# Fitting a minibinder to a Streptomyces recombinase domain

A protein surface that mixes oily side chains, charged groups and exposed backbone poses an awkward chemical problem. Covering nonpolar atoms is usually favorable, but covering polar ones strips away their water, and a binder has to repay that cost with well-placed partners. Here a 92-residue helical minibinder meets such a surface on a Streptomyces protein containing a resolvase/invertase-type recombinase catalytic domain.

Target sequence: MTTREEKAPAVLYICAQPSPGAETRGLAEKRATEEGRDFATRHGLSITEVITDPYGEPVPQKRNGWNKVRELAKRGEVGAVITRWPTMISPNHERRYPEVAALQDCGTQVLFSWAPLAATVGGGATR

Starting binder: SMRRSVLLIFRFVIRILEKIGRRDIAERVRKLMREFIRSSDPEKRRILREFLRLVRELLKLIRSGKKPDETVYQIIHFVQLDLEEIERLARR

This is the structural model for those sequences.
């Protein structure tokens, strides 16, 4: 019934650093979720799961949420992982690229919702 | 470490180039990686700048294809941003 308009399944991954000061962790996560859902809508993706990890662990394999993302990709349950920026995978350069390669090996795209590509697609810098 | 990060990025870019069928460019990157490995620290910075230039050229090539792969473009674009950050830090 819905197969004609069925969107590719995606997981939204969030590991956002809360701002010091007044902004709470919940607000940062809410904003990241809204950005990810807007990105998915623009690119014809259906977010089937939102997975959040607490900020602080630089090794992705030690995060329960990231391990769930990897398992979803390994089982073929998602075709894409959406996250805001590479630092959500890891702040360490040597840690993030092997993770991207591992997902690609499962046939899963890695998409960054804050990427300049999104800005160049309709651009729309806002004030 | 900066050296370790750059080496992982070299290998990652080579992998992407091989997946998209650009063995010719992958060989250019592999040559740069070998030079990077055996160079002194000041020369490593020069090679890093050359690698960054090649990555910028690659972004143009990806977009000029008949069916540009947005996923590949986006990934290589953040490679460019990471290399720019690393190169800035290498200047102290």
């Amino acid at each position: 019934m819905t197969t004609r308009e069925e969107k590719a399944p995606a997981v939204l991954y969030i590991c956002a650093q809360p701002s010091p000061g007044a902004e709470t962790r919940g607000l940062a996560e809410k904003r990241a979720t809204e950005e990810g859902r807007d990105f998915a809508t623009r690119h014809g993706l259906s977010i089937t799961e939102v997975i959040t990890d607490p900020y602080g662990e630089p090794v992705p394999q030690k995060r329960n949420g990231w391990n769930k993302v990897r398992e979803l990709a390994k089982r073929g349950e998602v075709g894409a992982v959406i996250t805001r920026w590479p630092t959500m995978i890891s702040p360490n350069h040597e840690r993030r690229y092997p993770e991207v390669a591992a997902l690609q090996d499962c046939g899963t795209q890695v998409l960054f919702s804050w990427a300049p590509l999104a800005a160049t697609v309709g651009g729309g810098a806002t004030r | 470490s900066m050296r370790r990060s750059v080496l992982l990025i070299f290998r990652f870019v080579i992998r992407i180039l091989e997946k998209i069928g650009r063995r010719d460019i992958a060989e250019r990157v592999r040559k740069l990686m070998r030079e990077f490995i055996r160079s002194s620290d000041p020369e490593k910075r020069r090679i890093l700048r050359e690698f960054l230039r090649l990555v910028r050229e690659l972004l143009k090539l990806i977009r000029s294809g008949k069916k540009p792969d947005e996923t590949v473009y986006q990934i290589i674009h953040f490679v460019q941003l990471d290399l720019e950050e690393i190169e800035r830090l290498a200047r102290r």

Nothing here is measured in a lab: both the structures and the effects of substitutions are computed predictions. Every substitution is in the binder, and each variant is compared with its parent, the best design up to that point.

## 1. Glu70 to Leu and Glu84 to Trp

Q: On binder helix 4, Glu70 grazes target His43, and Glu84 has no lasting target contact. How is binding affected by changing Glu70 to Leu and Glu84 to Trp?

A: Very positively, the prediction says, and this variant becomes the parent. Leu70 rests against target His43, and binder Ile75 now meets target Phe112. Trp84 finds no steady partner, so nonpolar packing at position 70 is a plausible explanation, though this pair cannot separate the two effects.

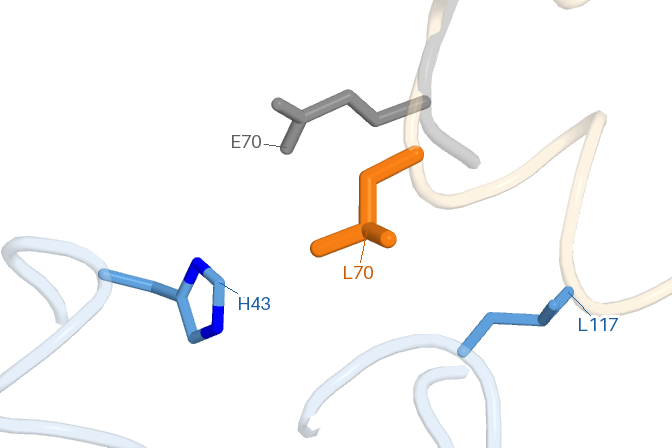
Glu70 to Leu, with the old side chain gray, the new one orange, and target His43 and Leu117 blue. Here and below, any dashes link polar atoms that lie close in one sampled model; a bond that most other predictions lack is treated as absent in the text.

## 2. Leu70 to Gln

Q: Binder Leu70 lies against target His43. Does the Leu70 to Gln variant gain or lose affinity?

A: It loses predicted affinity, so Leu70 stays. Gln70 only skims His43, and binder Ile75 leaves target Phe112. Glutamine is neutral yet packs no better than the original glutamate, suggesting that this spot prefers a hydrophobic side chain.

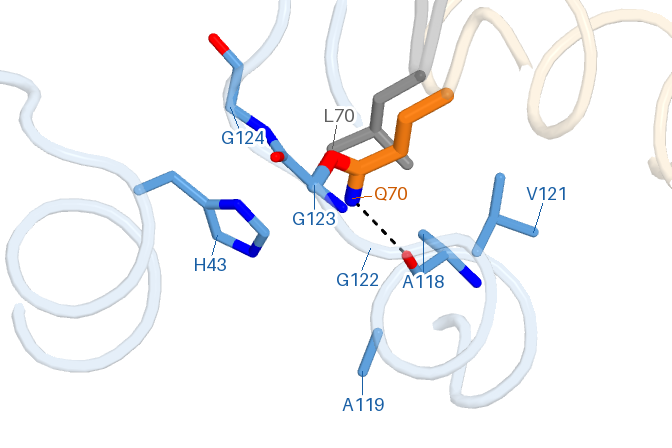
Leu70 to Gln, with target His43, Ala118 and Val121.

## 3. Phe78 to Met and Asp82 to Pro

Q: On helix 4, Phe78 touches target Trp85, Pro86, Phe112 and Ala115. Binder Asp82 contacts target His93, forms a salt bridge with Arg96 and hydrogen-bonds to Tyr97. Do Phe78 to Met and Asp82 to Pro improve on the parent's affinity?

A: No, predicted affinity is far poorer, and both are dropped. No reliable bound arrangement emerges. Proline removes the carboxylate and tends to disrupt helices, which could explain the loss, but methionine may contribute too.

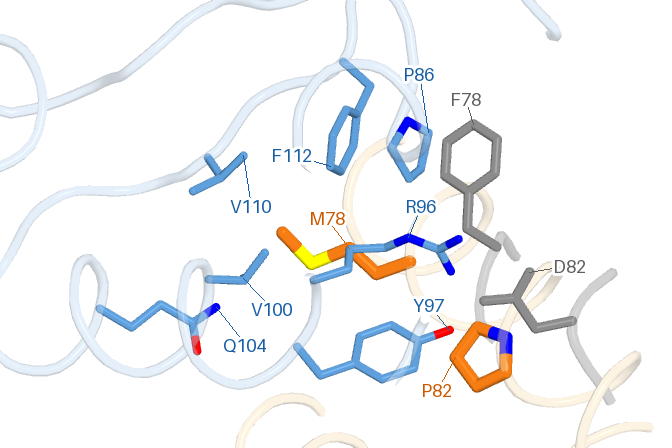
Phe78 to Met and Asp82 to Pro, with target Pro86, Arg96, Tyr97 and Phe112.

## 4. Gln74 to Asp

Q: Gln74, on helix 4, hydrogen-bonds to the backbone of target Phe112 and nestles against that residue and Ala115. How would you describe the impact of Gln74 to Asp?

A: Strongly negative, by prediction, so Gln74 stays. The binder can no longer be placed with confidence. Aspartate is shorter, charged and unable to donate a side-chain hydrogen bond, probably making it a poor partner for this stretch of backbone.

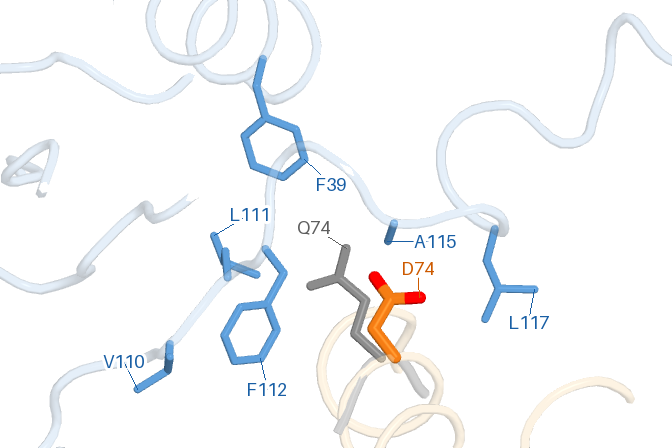
Gln74 to Asp, laid onto the parent's pose, with target Leu111, Phe112 and Ala115.

## 5. Gln74 to Phe

Q: Binder Gln74 still holds the backbone of target Phe112. Does Gln74 to Phe strengthen or weaken the complex?

A: It greatly weakens the modelled complex and is not kept. Phe74 reaches target Pro86, Phe112 and Leu117, but the binder shifts, gaining some contacts while its Ser1 and Ile86 lose target Glu94 and His93, respectively. Aromatic packing apparently cannot replace the amide's hydrogen bond.

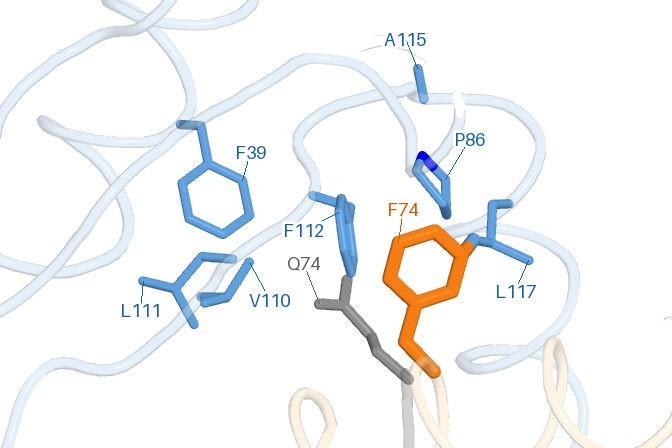
Gln74 to Phe, with target Pro86, Phe112 and Leu117.

## 6. Arg15 to Tyr

Q: Arg15, on helix 1, forms a salt bridge with target Asp105 and hydrogen-bonds to target Gln104 and the Ala101 backbone. How is binding affected by Arg15 to Tyr?

A: Negatively, in the prediction, so Arg15 remains. Tyr15 touches all three residues and hydrogen-bonds to Asp105 and the Ala101 backbone. It cannot form a salt bridge, however, and the missing charge is a likely cost.

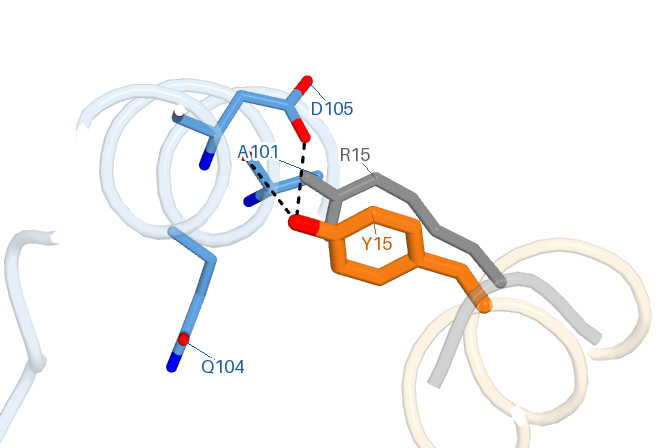
Arg15 to Tyr, with target Ala101, Gln104 and Asp105.

## 7. His77 to Arg and Ile86 to Val

Q: On helix 4, His77 brushes target Pro116, while Ile86 leans on target His93. Does a variant with His77 to Arg and Ile86 to Val gain or lose affinity?

A: It loses computed affinity, and the parent stands. Arg77 has no stable partner, Val86 hardly reaches His93, and binder Ile75 loses target Phe112. Thinner packing may be responsible, though neither substitution is tested alone.

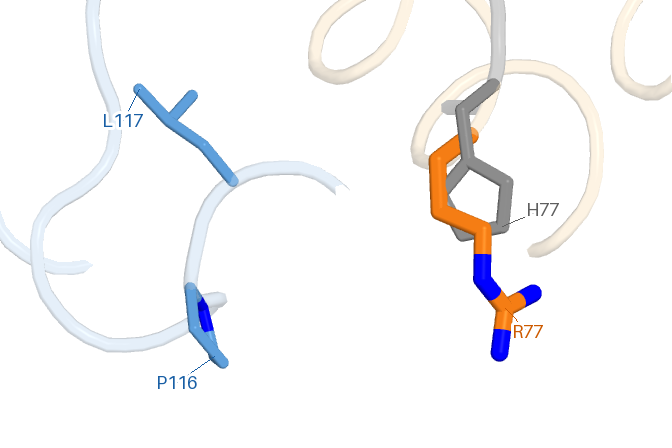
His77 to Arg, with target Pro116 and Leu117.

## 8. Phe12 to Ser and Phe78 to Ala

Q: Phe12, on helix 1, covers target Tyr97, Val100 and Ala101, while binder Phe78 sits in the patch around target Pro86 and Phe112. Do Phe12 to Ser and Phe78 to Ala give better affinity than the parent has?

A: No, expected affinity is much poorer, and neither is kept. The prediction offers no trustworthy placement. Removing two rings probably strips hydrophobic surface from both contacting helices, but each one's share is unknown.

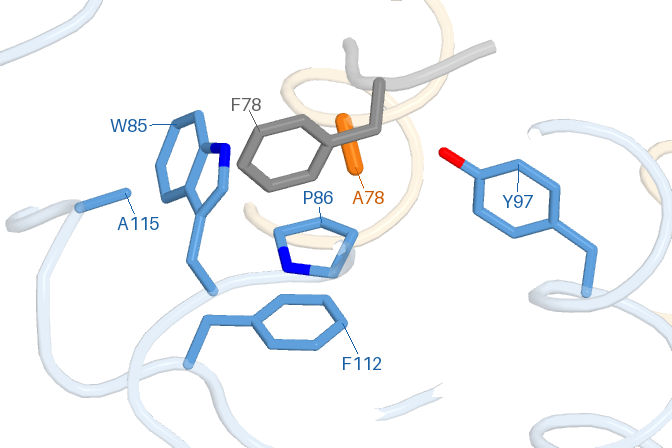
Phe78 to Ala, with target Trp85, Pro86, Tyr97 and Phe112.

## 9. Arg15 to Leu

Q: Binder Arg15 engages target Ala101, Gln104 and Asp105. What is the impact of Arg15 to Leu on binding?

A: Severely negative, as computed, so arginine stays. No convincing complex is found. Leucine offers neither charge nor side-chain hydrogen bonds, which may explain why it costs more than tyrosine, whose hydroxyl preserves some polar character.

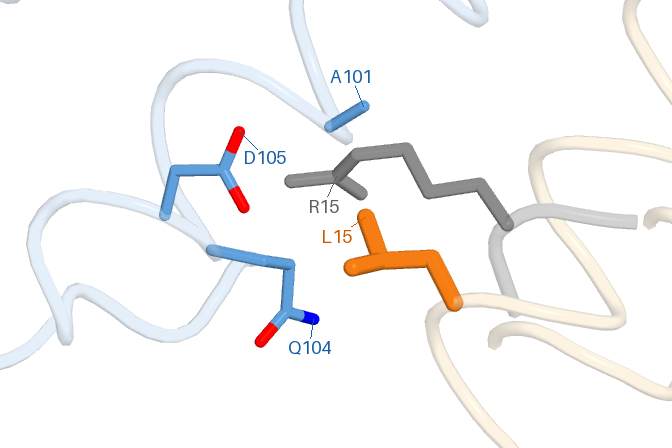
Arg15 to Leu, with target Ala101, Gln104 and Asp105.

## 10. Ile16 to Thr and Lys19 to Phe

Q: Ile16 and Lys19, on helix 1, both make glancing contact with target Gln104. Do Ile16 to Thr and Lys19 to Phe strengthen or weaken the complex?

A: They weaken the predicted complex and are set aside. Neither new residue holds on to the target. Binder Asp82 gains a hydrogen bond to target His93, while binder Ile75 loses target Phe112. Losing positive charge near target Asp105 could matter, as could threonine's lower preference for helices.

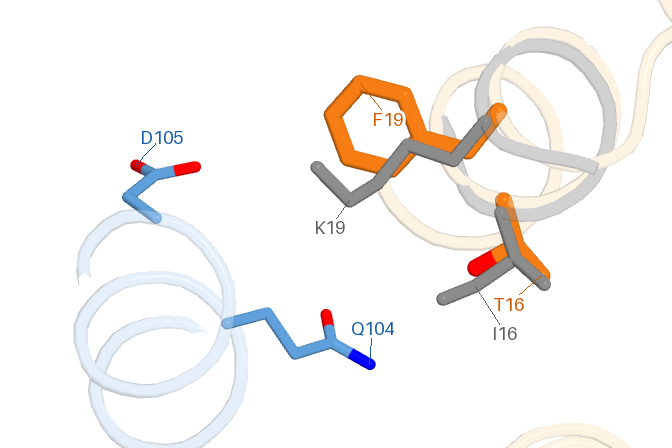
Lys19 to Phe and Ile16 to Thr, with target Gln104 and Asp105.

## 11. Phe78 to Val

Q: Binder Phe78 contacts target Trp85, Pro86, Phe112 and Ala115. How is binding affected by Phe78 to Val?

A: Positively, the prediction says, making this the new parent. Val78 keeps Pro86 and Phe112 and picks up target Leu117. Binder Leu70 now reaches target Phe39, and binder Thr71 hydrogen-bonds to target Gln109. The benefit may come from how helix 4 settles as a whole.

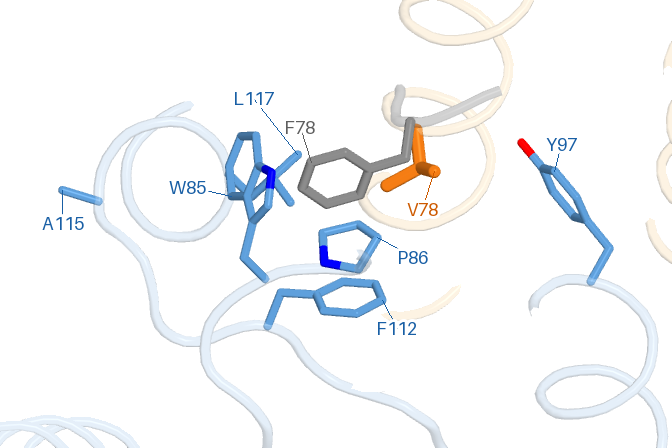
Phe78 to Val, with target Trp85, Pro86, Phe112 and Leu117.

## 12. His77 to Ala

Q: In this parent, binder His77 rests on target Leu117. Does the His77 to Ala variant gain or lose affinity?

A: Neither; predicted affinity is about the same, and His77 is retained. Ala77 scarcely reaches Leu117, suggesting that the ring's contact adds little, or that alanine's strong helix preference offsets its loss.

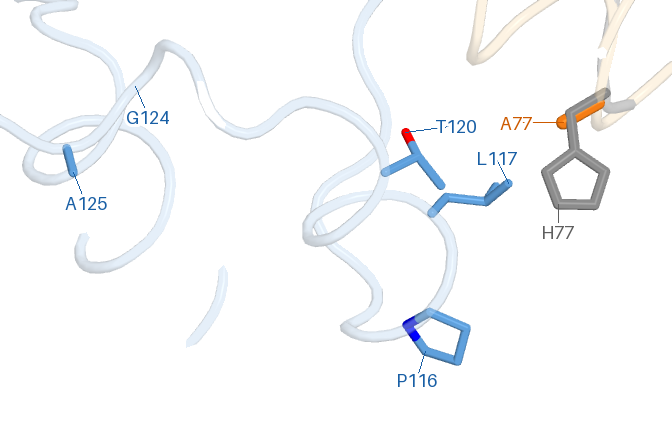
His77 to Ala, with target Pro116, Leu117 and Thr120.

## 13. Gln74 to Phe alongside Val78

Q: Binder Gln74 now hydrogen-bonds to the target backbone at both Phe112 and Leu117. In this setting, does Gln74 to Phe give better affinity than the parent has?

A: No, modelled affinity is far poorer, and Gln74 stays. The binder's position becomes uncertain. Shrinking nearby residue 78 does not rescue the ring, which supports the idea that this site needs a hydrogen-bonding amide.

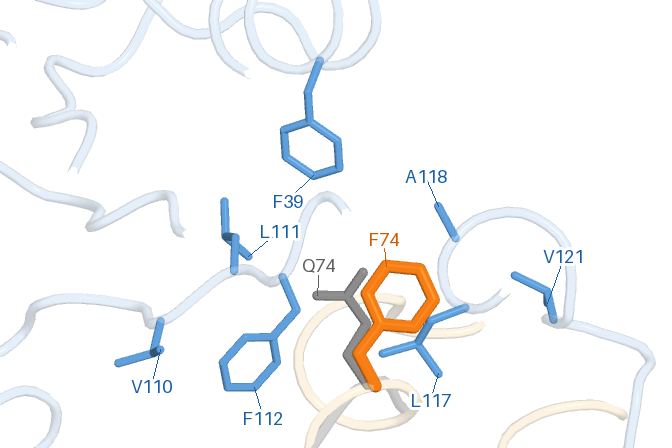
Gln74 to Phe, with target Phe39, Phe112, Leu117 and Val121.

## 14. Leu59 to Lys

Q: Leu59 sits on binder helix 3, without any persistent target contact. How would you describe the impact of Leu59 to Lys?

A: Negligible, according to the prediction, so the parent is unchanged. Lys59 also stays clear of the target, presumably leaving the new charge little chance to affect the interface.

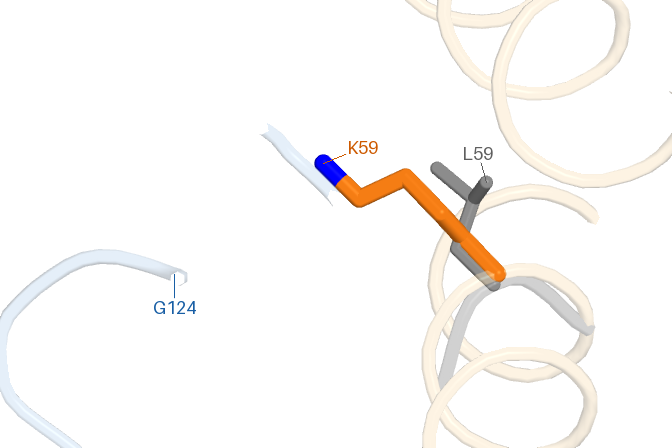
Leu59 to Lys, with target Gly124.

## 15. Val78 to Tyr

Q: Binder Val78 sits against target Pro86, Phe112 and Leu117. Does Val78 to Tyr strengthen or weaken the complex?

A: It does neither appreciably in the prediction, and Val78 stays. Tyr78 restores the earlier phenylalanine's contacts and adds a backbone hydrogen bond with target Tyr97. Binder Glu85 gains a hydrogen bond to target His93, but binder Leu70 and Ile75 lose target Phe39 and Phe112, respectively. These changes seem to cancel, so small size alone is unlikely to explain valine's advantage over phenylalanine.

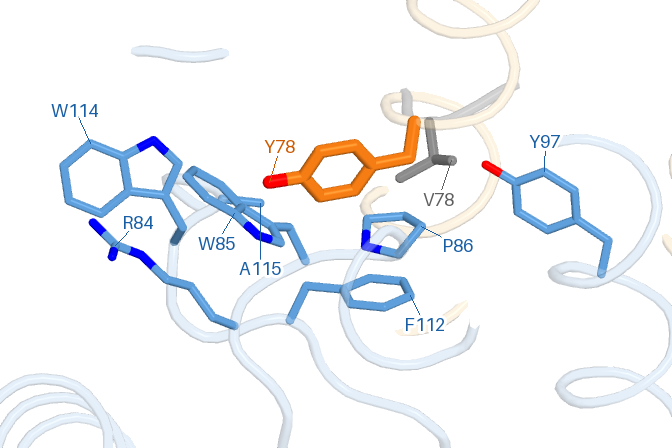
Val78 to Tyr, with target Trp85, Pro86, Tyr97 and Phe112.

## 16. Ser5 to His

Q: Ser5, early in helix 1, lightly touches target His93 and Glu94. How is binding affected by Ser5 to His?

A: Negatively, as modelled, so Ser5 remains. His5 presses against both residues, but binder Arg4 loses its packing with target Glu94, binder Phe12 leaves target Ala101, and binder Asp82 loses its salt bridge to target Arg96. The extra bulk may nudge more useful contacts apart.

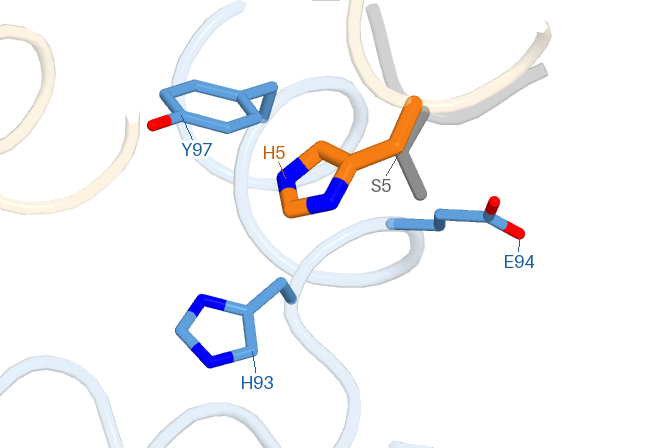
Ser5 to His, with target His93, Glu94 and Tyr97.

## 17. Ile75 to Gln

Q: Ile75, on helix 4, makes nonpolar contact with target Val100 and Phe112. Does the Ile75 to Gln variant gain or lose affinity?

A: It gains predicted affinity and is carried forward. Gln75 hydrogen-bonds to the backbone of target Val110. Binder Lys19 adds a salt bridge to target Asp105 and a hydrogen bond to the target's Gln104 backbone, while binder Ser5 settles against target His93. The amide probably satisfies a polar group on the target strand that isoleucine cannot.

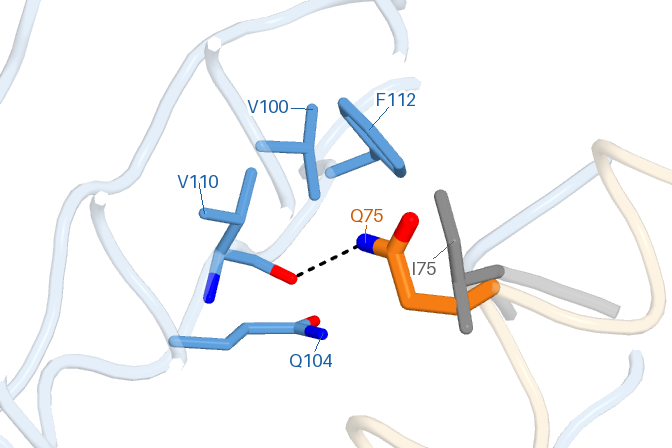
Ile75 to Gln, with target Val100, Gln104, Val110 and Phe112.

## What this target wants

Variant 17 is the best design overall, with predicted binding far better than that of the start. It carries Leu70, Gln75, Val78 and Trp84, although Trp84 has no demonstrated role of its own.

Final binder: SMRRSVLLIFRFVIRILEKIGRRDIAERVRKLMREFIRSSDPEKRRILREFLRLVRELLKLIRSGKKPDLTVYQQIHVVQLDLWEIERLARR

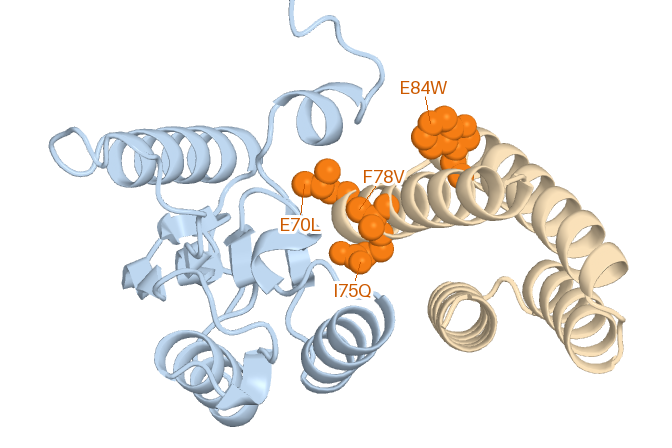
The final complex, with the target pale blue, the binder pale orange, and side chains that differ from the start as orange spheres.

The predictions favor a helix 4 that combines backbone recognition with nonpolar packing. Glutamines at binder positions 74 and 75 bond to the target strand at Phe112 and Val110. Beside them, hydrophobic Leu70 covers target Phe39, His43, Leu111 and Val121, while position 78 does about equally well with valine or tyrosine.

On helix 1, they favor a positive charge at position 15, facing target Asp105, and a small residue at position 5. Binder Phe12 on target Tyr97, Lys19 near target Asp105, Asp82 beside target Arg96 and Ile86 on target His93 also look worth keeping, though each is changed only as part of a pair.

The changes to avoid, by these predictions, are aspartate or phenylalanine at 74, a polar residue at 70, an uncharged one at 15, extra bulk at 5 and, probably, proline within helix 4.